A binder at this site had to solve two chemical problems at once: complementing a helix rich in acidic side chains, and covering the nonpolar groups exposed beside it and along a neighbouring strand. The target was a PadR N-terminal domain-containing transcription regulator from a Thermoprotei archaeon, and the binder was an antibody Fv. All structures and changes in binding described here were computed, and none was measured at the bench.

Target sequence: MCYSDKYCRGPHLIKDIPVRGLMRIAILSIIKQKPVYGSEIHQIVRNKIGLDVPKSIIYILLRRMERNGFIISNWDVSGSGPAKRVYRITDMGLEYLNDSIDRLRKVVPIISNIIDIFEKGDRNE

Starting design: VH: QVQLVESGGGLVKPGGSLRLSCAASGFTRPIRSMSWVRQAPGKGLEWVGRISRPSSGGTTDYAAPVKGRFTFSRDDSKNTLYLQMSSLKTEDTALYYCTTFEFDPDGLGLIKFYWGQGTLVTVSS VL: DIQMTQSPSSLSASVGDRVTITCRASQSIGNQLNWYQQKPGKAPKFLIYAASNLAGGVPSRFRGSGSGTDFTLTISSLQPEDFATYYCQQGNILPSTFGQGTKVEIK

Modelled complex:
């Protein structure tokens, strides 16, 4: 719980690399490529990105991003079987995604440098 | 502080040309997509078009009444958006605003929108 | 193109009144609807984005609601500074379009 400390200390919380932030970026990157169903998003996140999270977390994030105007959804009734929600990225979502990717590009070499320092320290022990 | 300042408006005859500028200052990050909105005297707001930033493909979109006659460009080294108008018509008489937005890279839904003061274009014989 | 129709075109109200302005899209725009306030001689001011999210610095007496084709801006208790023209705008389906405006005048 973070109420008594102005710095949140929960697991997976580093301000520059929060797990939920990475999942939002991943979901938006998937939706950017083409309109997709929620089940497809969960499958791609797990199989291609390597984040094994519950499906319910994916839908919570989709709902939150839709409310904030980053994505929209429509019912697709064109196929056989039940209607499915299709998600599309908005202009605001695309600008948010581009900014987020720009920040990730800056963080990746920082992460690499930290790992290098640790490994160099192990060799010089 | 963040500012958008339009310039280049004036009186021009039908069939003439005019180039508007929108200079942006005080932004801490590269300017995102930028838009032009116009307002004829005593009338409502009308969207003119937009230009995305280069990292989003640099695409342009125009309202039907101006398509083929208006051209957007940007010079990101000067943080300036340009609107080249040609084949001007009396219906183009309006106060022309540029707009953009900025969001907190750490927060969903924290979006600030910016408008310039407008520059008046009068098309009359 | 998506037509945005505001209702009413104008209204008169007193300080303290509850004011409701509606905006109707000619086809579904999801929640991709913005609201703007414009005072005479001034640039528009952003109020609400994505139908229901208040922009920074906008008083909590403003509320947006709706989705699909029907949207509402509500001012719960009208203040003297709220007498202005209000515009809705859809920005997801290009070309972006504005409603014709609703002028809120002092009674």
């Amino acid at each position: 719980m973070c109420y008594s400390d102005k710095y949140c200390r929960g697991p997976h919380l580093i301000k520059d690399i929060p797990v939920r932030g990475l999942m939002r970026i991943a979901i938006l990157s998937i939706i950017k490529q083409k309109p997709v169903y929620g089940s497809e998003i969960h499958q791609i996140v797990r199989n291609k990105i390597g984040l094994d999270v519950p499906k319910s977390i994916i839908y919570i994030l989709l709902r939150r991003m839709e409310r904030n105007g980053f994505i929209i959804s429509n019912w697709d009734v064109s196929g056989s079987g039940p209607a499915k929600r299709v998600y599309r990225i908005t202009d605001m979502g695309l600008e948010y995604l581009n900014d987020s990717i720009d920040r990730l590009r800056k963080v990746v070499p920082i992460i690499s440098n930290i790992i290098d320092i640790f490994e160099k320290g192990d060799r010089n022990e | 502080q963040v500012q958008l300042v339009e310039s280049g408006g004036g009186l021009v005859k039908p069939g003439g040309s005019l180039r508007l500028s929108c200079a942006a200052s005080g932004f801490t990050r590269p300017i995102r997509s930028m838009s032009w909105v116009r307002q004829a005297p005593g009338k409502g707001l009308e969207w003119v078009g937009r230009i995305s930033r280069p990292s989003s493909g640099g695409t342009t979109d125009y309202a039907a009444p101006v398509k083929g006659r208006f051209t957007f460009s940007r010079d990101d080294s000067k943080n300036t958006l340009y609107l080249q108008m040609s084949s001007l018509k009396t219906e183009d008489t309006a106060l022309y605003y540029c707009t953009t937005f900025e969001f907190d890279p750490d927060g969903l839904g924290l979006i600030k929108f910016y408008w310039g003061q407008g520059t008046l274009v009068t098309v009359s014989s | 193109d998506i037509q945005m129709t505001q209702s009413p075109s104008s209204l008169s109200a007193s300080v303290g009144d509850r004011v409701t302005i509606t905006c109707r899209a000619s086809q579904s725009i999801g929640n991709q609807l913005n609201w703007y306030q414009q005072k005479p001689g001034k640039a528009p001011k952003f109020l609400i984005y994505a139908a229901s999210n208040l922009a920074g610095g906008v008083p909590s007496r403003f509320r947006g609601s709706g989705s699909g084709t029907d949207f509402t801006l509500t001012i719960s208790s009208l203040q003297p500074e709220d007498f202005a023209t209000y515009y809705c705008q859809q920005g997801n389906i290009l070309p972006s379009t504005f409603g014709q405006g609703t002028k809120v005048e002092i009674k």

Binder residues are marked HC (heavy chain) or LC (light chain) and numbered sequentially along each chain; unmarked residues belong to the target. In the starting model, HC R32, R50 and R53 formed salt bridges along the acidic helix, while CDR-H3 rested against M92, E95, Y96 and R103. The light chain reached I72 and the backbone of E66 and R67. Each round was compared with the parent, the best design up to that point.

The first round combined HC P105I with LC S52T. The proline had lain against R103 and hydrogen-bonded to it through the backbone, whereas the serine only grazed R67. Computed binding was essentially unchanged, and the parent stayed. Isoleucine made no lasting contact and threonine remained peripheral, which suggested that the proline's hold on R103 was dispensable.

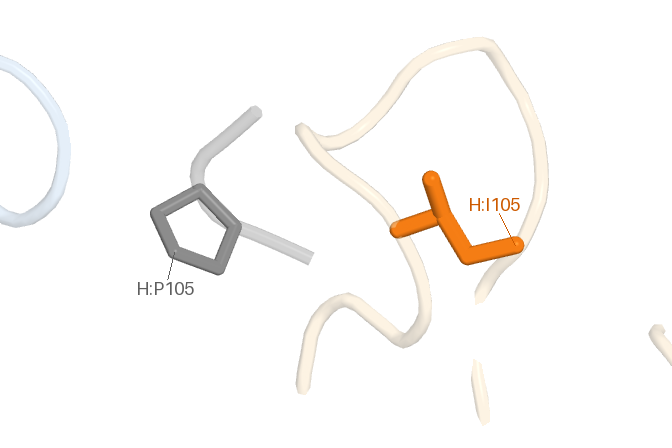
HC P105I, with the old binder laid onto the new pose and no target residue near enough to draw; close-ups show old side chains in gray, new ones in orange and target residues in blue. Throughout, dashed lines are the polar contacts of just the one model drawn; a bond that most other predictions lack is treated as absent in the text.

Round two introduced LC Q32T and LC N53G, replacing a glutamine that touched I72 and an asparagine that hydrogen-bonded to the R67 backbone. The pair came out far behind in the prediction and was dropped. No reliable pose emerged, so a loss of reach at either shortened side chain remained only a possible cause.

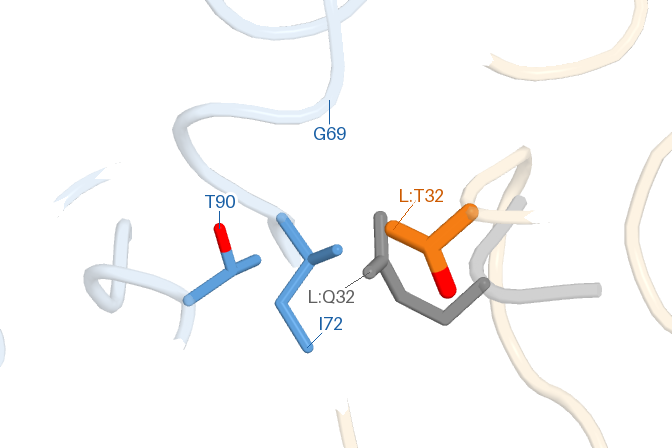
LC Q32T with target G69, I72 and T90.

Next came HC R50Y, at the salt bridge to D91, and LC N92W, at the fringe of I72 and T90. The prediction scarcely moved, leaving the parent in place. Tyrosine hydrogen-bonded to E95, and tryptophan lay against I72 and R88. These gains may have been offset by the loss of the salt bridges to D91 and D99 and of the LC Q32 contact with I72.

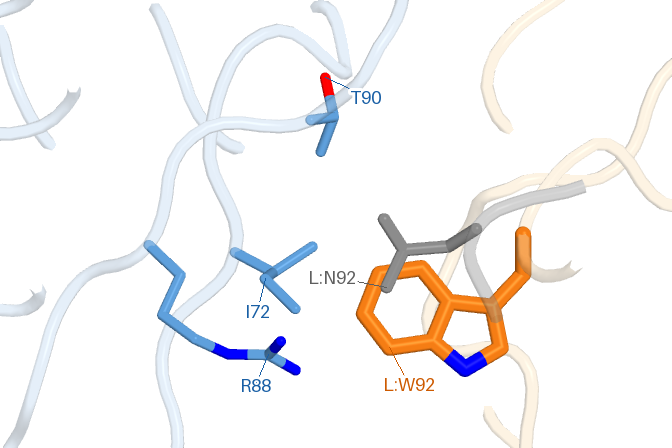
LC N92W with target I72, R88 and T90.

In round four, HC L110P changed a residue with no stable target contact, and LC Q32L changed the glutamine beside I72. Computed binding went up, and this design became the parent. Leucine nestled against G69, I72 and T90, and HC F101 gained contact with M92. A branched hydrocarbon plausibly suited this patch better than an amide, although the proline, still clear of the target, may have contributed by stiffening CDR-H3.

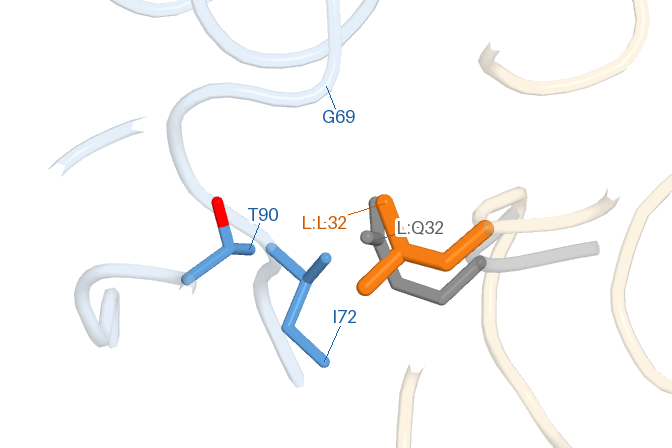
LC Q32L with target G69, I72 and T90.

Round five paired HC R53L with HC I111A. The arginine had bridged to D102, and the isoleucine had leaned on M92. These swaps were expected to hurt and were not retained. Leucine touched E95 and alanine still met M92, but the pose shifted and HC R32 lost its bridge to D99. Either the missing charge or the thinner cover over M92 could have been responsible.

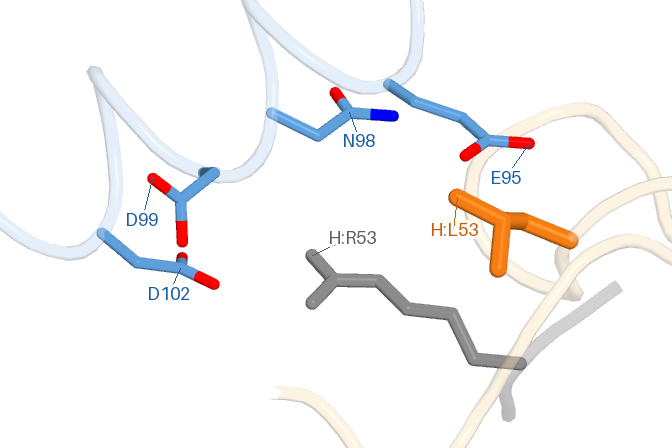
HC R53L with target E95, N98, D99 and D102.

The same arginine was exchanged in round six by HC R53K, alongside HC L108I at a residue that brushed R24. The design came out level with the parent, which was kept. Lysine hardly reached D102, isoleucine left the target, and HC R32 traded its D99 bridge for contact with N98. Individual ion pairs here appeared to be expendable.

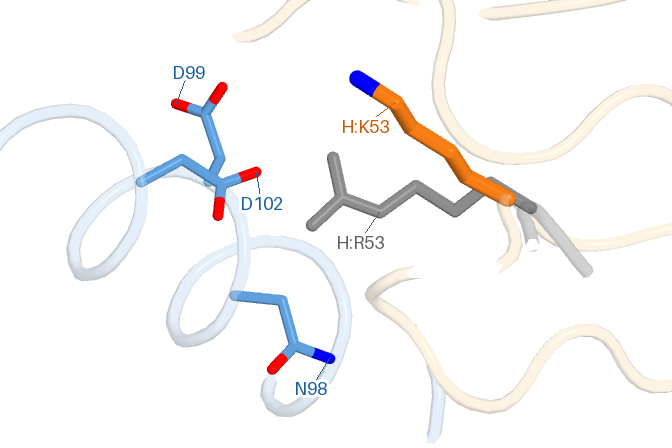
HC R53K with target N98, D99 and D102.

Round seven applied HC R32S and HC F101P, removing an arginine paired with D99 and a ring resting on M92 and E95. No real change in binding was predicted, and neither swap was adopted. The new proline made no persistent contact, but serine hydrogen-bonded to E95 and HC P105 engaged Y96 and R103, perhaps in compensation.

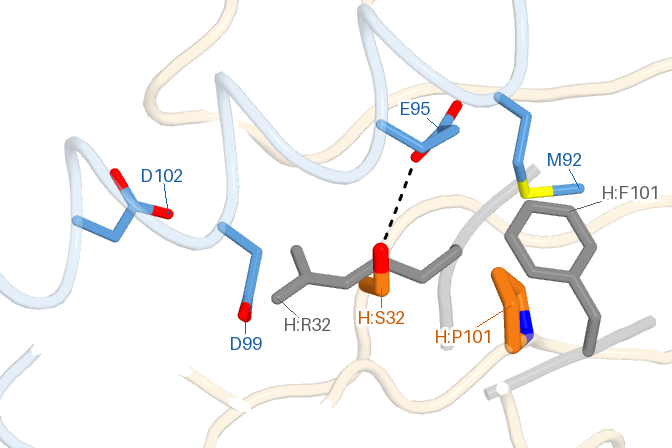
HC R32S and HC F101P with target M92, E95, D99 and D102.

HC F103Y and LC Y49A followed in round eight. The phenylalanine had spanned F70, M92, E95, Y96 and D99, while the framework tyrosine skimmed N68. Computed binding went down, so the parent stood. The new tyrosine hydrogen-bonded to D99 but gave up M92 and E95, and alanine made no stable contact. The hydroxyl may have drawn the ring out of its seat, though the light-chain swap could also have mattered.

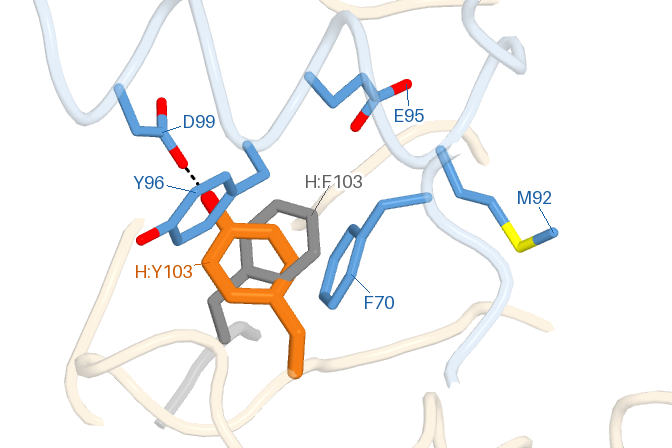
HC F103Y with target F70, M92, E95, Y96 and D99.

Round nine made LC L32M, on the G69, I72 and T90 patch, and LC N53D, where asparagine hydrogen-bonded to both the backbone and side chain of R67. The pair was expected to hurt severely and was discarded. The model gave no dependable pose to explain this. One possibility was that aspartate, unlike asparagine, could not donate a hydrogen bond to a backbone carbonyl.

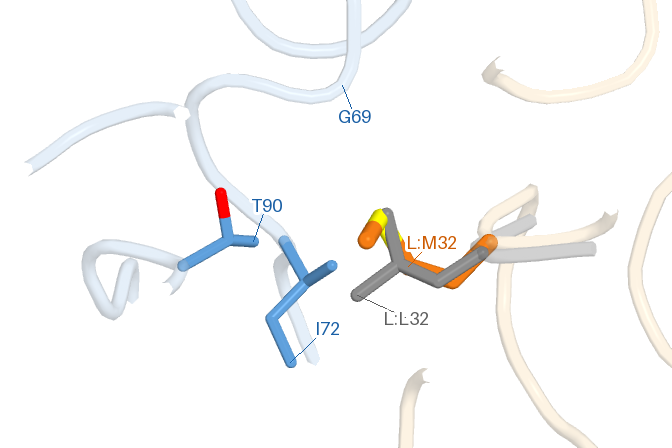
LC L32M with target G69, I72 and T90.

In round ten, HC G107F enlarged a residue at the edge of Y96, and HC I111V trimmed one on M92. The prediction was a draw, and the parent continued. Phenylalanine covered Y96, D99 and R103, but valine nearly lost M92 and HC F101 left it altogether. Burial gained in one place was probably surrendered in another.

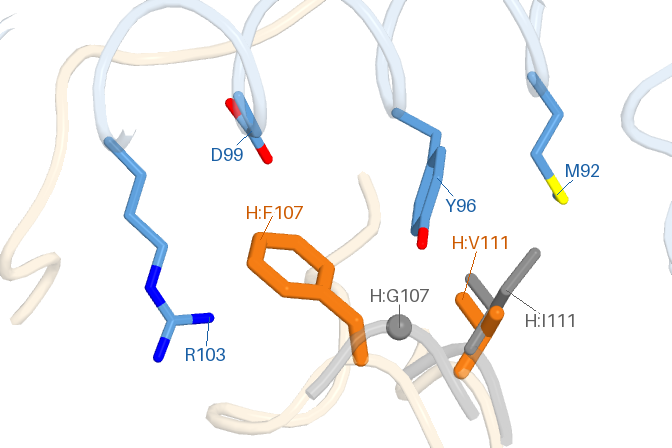
HC G107F and HC I111V with target M92, Y96, D99 and R103, the old binder laid onto the new pose.

Round eleven brought together HC R53K and HC F103Y, at the D102 bridge and the ring spanning F70 to D99. This combination fell far behind in the prediction and was set aside. Lysine paired with D99, tyrosine kept only Y96, and HC F101 slipped off M92. Because the lysine had been tolerated in round six, the tyrosine was the likelier cause.

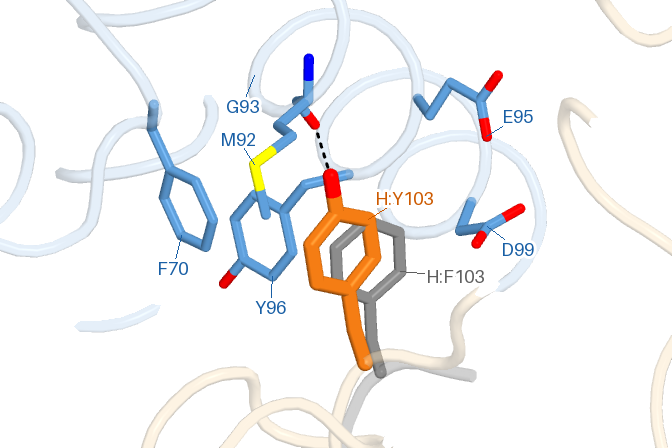
HC F103Y with target F70, M92, G93, E95, Y96 and D99.

Round twelve tested HC F103M and HC I111L, both at residues that had contacted M92. Computed binding held steady, with no change of parent. Methionine retained M92 and Y96, and leucine also stayed on M92. A sizeable nonpolar side chain thus seemed sufficient at HC 103, even without a ring.

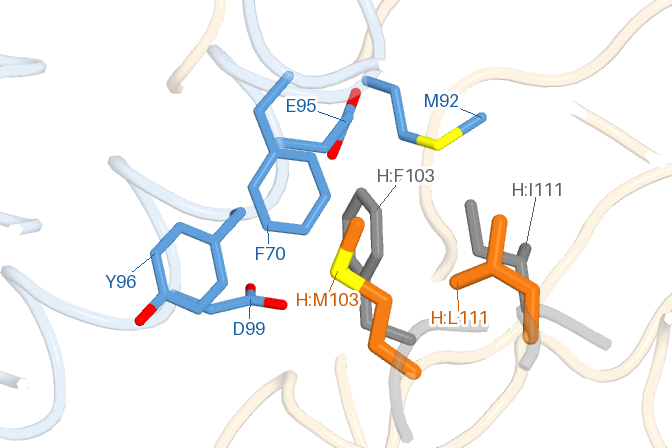
HC F103M and HC I111L with target F70, M92, E95, Y96 and D99.

HC S33E and LC N53E, in round thirteen, replaced hydrogen-bond partners of E95 and R67, respectively. Computed binding dropped sharply, and both were abandoned. The light-chain glutamate touched N68 and formed a salt bridge with R67, but lost the backbone hydrogen bond. The heavy-chain glutamate sat close to E95, where repulsion probably added to the cost.

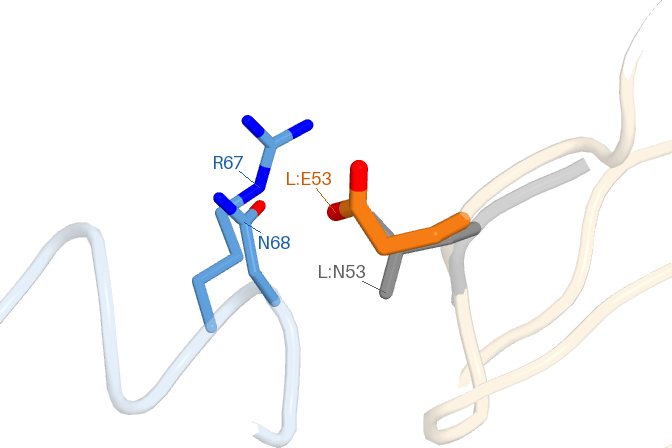
LC N53E with target R67 and N68.

Round fourteen introduced LC G30Y and LC G91V at glycines that had made no consistent target contact. The design came out far ahead in the prediction and became the parent. Tyrosine lay across I72 and N74 and hydrogen-bonded to N74, while valine stayed off the target. LC N31 gained a bond to the R67 backbone, and HC R32 bridged to E95 as HC R53 released D102. New cover over the strand was the most direct explanation, although valine may have helped shape CDR-L3.

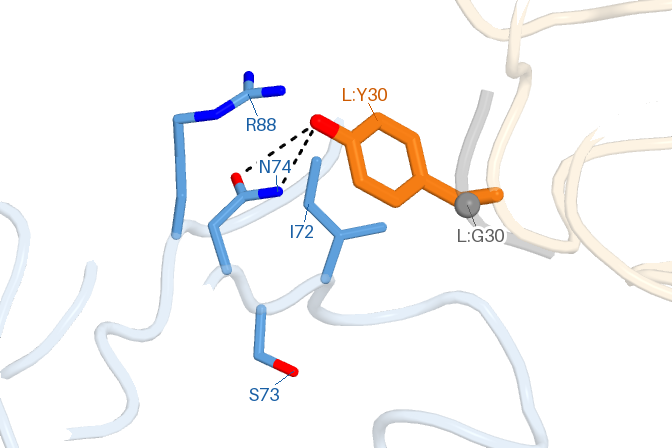
LC G30Y with target I72, S73, N74 and R88.

Round fifteen combined HC R53K, at a position now disengaged, with LC Y30H, at the ring on I72 and N74. The swaps were expected neither to help nor to hurt, and the parent remained. Lysine stayed disengaged, and histidine kept I72 but lost N74, implying that the tyrosine's hydrogen bond was not essential.

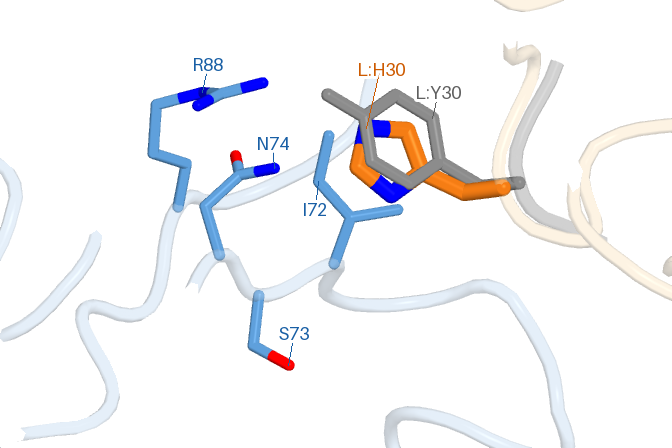
LC Y30H with target I72, S73, N74 and R88.

In round sixteen, HC R50G removed the partner of D91, and HC F103V shortened the residue spanning F70 to D99. The result trailed the parent in the prediction and was not kept. Glycine made no contact, valine reached only F70 and Y96, and HC R32 lost its bridges to E95 and D102. Valine was plausibly too small, but its effect could not be separated from that of the glycine.

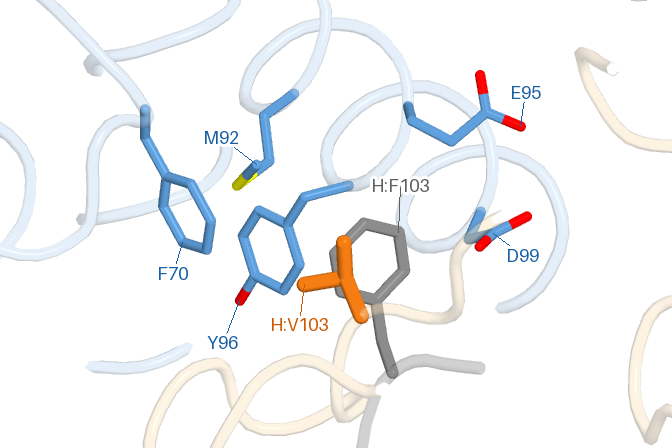
HC F103V with target F70, M92, E95, Y96 and D99.

Round seventeen exchanged the same phenylalanine through HC F103K, together with HC D106G at the margin of R24 and R103. Computed binding went down steeply, and the parent was retained. Glycine remained marginal, while lysine touched F70 and Y96 but not M92, and formed no salt bridge. An unpaired charge among nonpolar groups was a likely penalty, though glycine may also have loosened the loop.

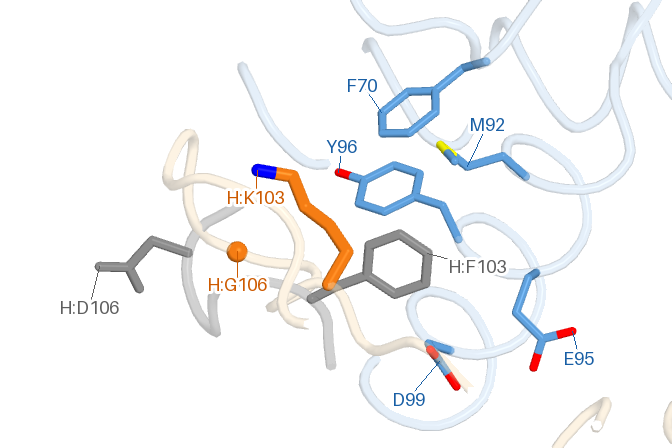
HC F103K with target F70, M92, E95, Y96 and D99.

The best design overall was that of round fourteen, carrying HC L110P, LC G30Y, LC Q32L and LC G91V. It was predicted to bind far better than the starting design, with a confidently modelled interface.

Final design: VH: QVQLVESGGGLVKPGGSLRLSCAASGFTRPIRSMSWVRQAPGKGLEWVGRISRPSSGGTTDYAAPVKGRFTFSRDDSKNTLYLQMSSLKTEDTALYYCTTFEFDPDGLGPIKFYWGQGTLVTVSS VL: DIQMTQSPSSLSASVGDRVTITCRASQSIYNLLNWYQQKPGKAPKFLIYAASNLAGGVPSRFRGSGSGTDFTLTISSLQPEDFATYYCQQVNILPSTFGQGTKVEIK

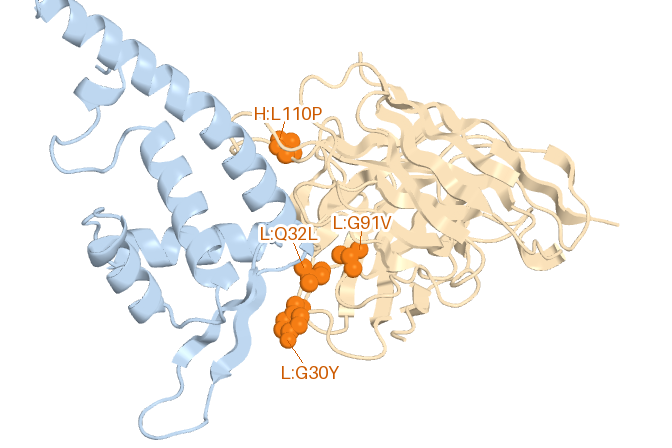
The final complex, with the target in pale blue, the binder in pale orange and side chains differing from the start as orange spheres.

Taken together, the predictions favored nonpolar cover in two places. Around I72, they favored a ring at LC 30 and leucine at LC 32, although each arrived with a companion swap. Over M92 and Y96, they favored phenylalanine or methionine at HC 103, supported by an aliphatic residue at HC 111; designs with tyrosine, valine or lysine at HC 103 all lost contact between that position and M92 and fell behind.

Along the acidic helix, the predictions favored arginines and neutral hydrogen-bond partners, notably HC R29, R32, R50 and S33, while tolerating considerable exchange among salt bridges. They also favored keeping LC N53 against the R67 backbone, since every design that replaced it fared far worse, though never with that swap alone. The changes they argued against were an acid facing E95, the loss of that asparagine, and a small or polar side chain at HC 103.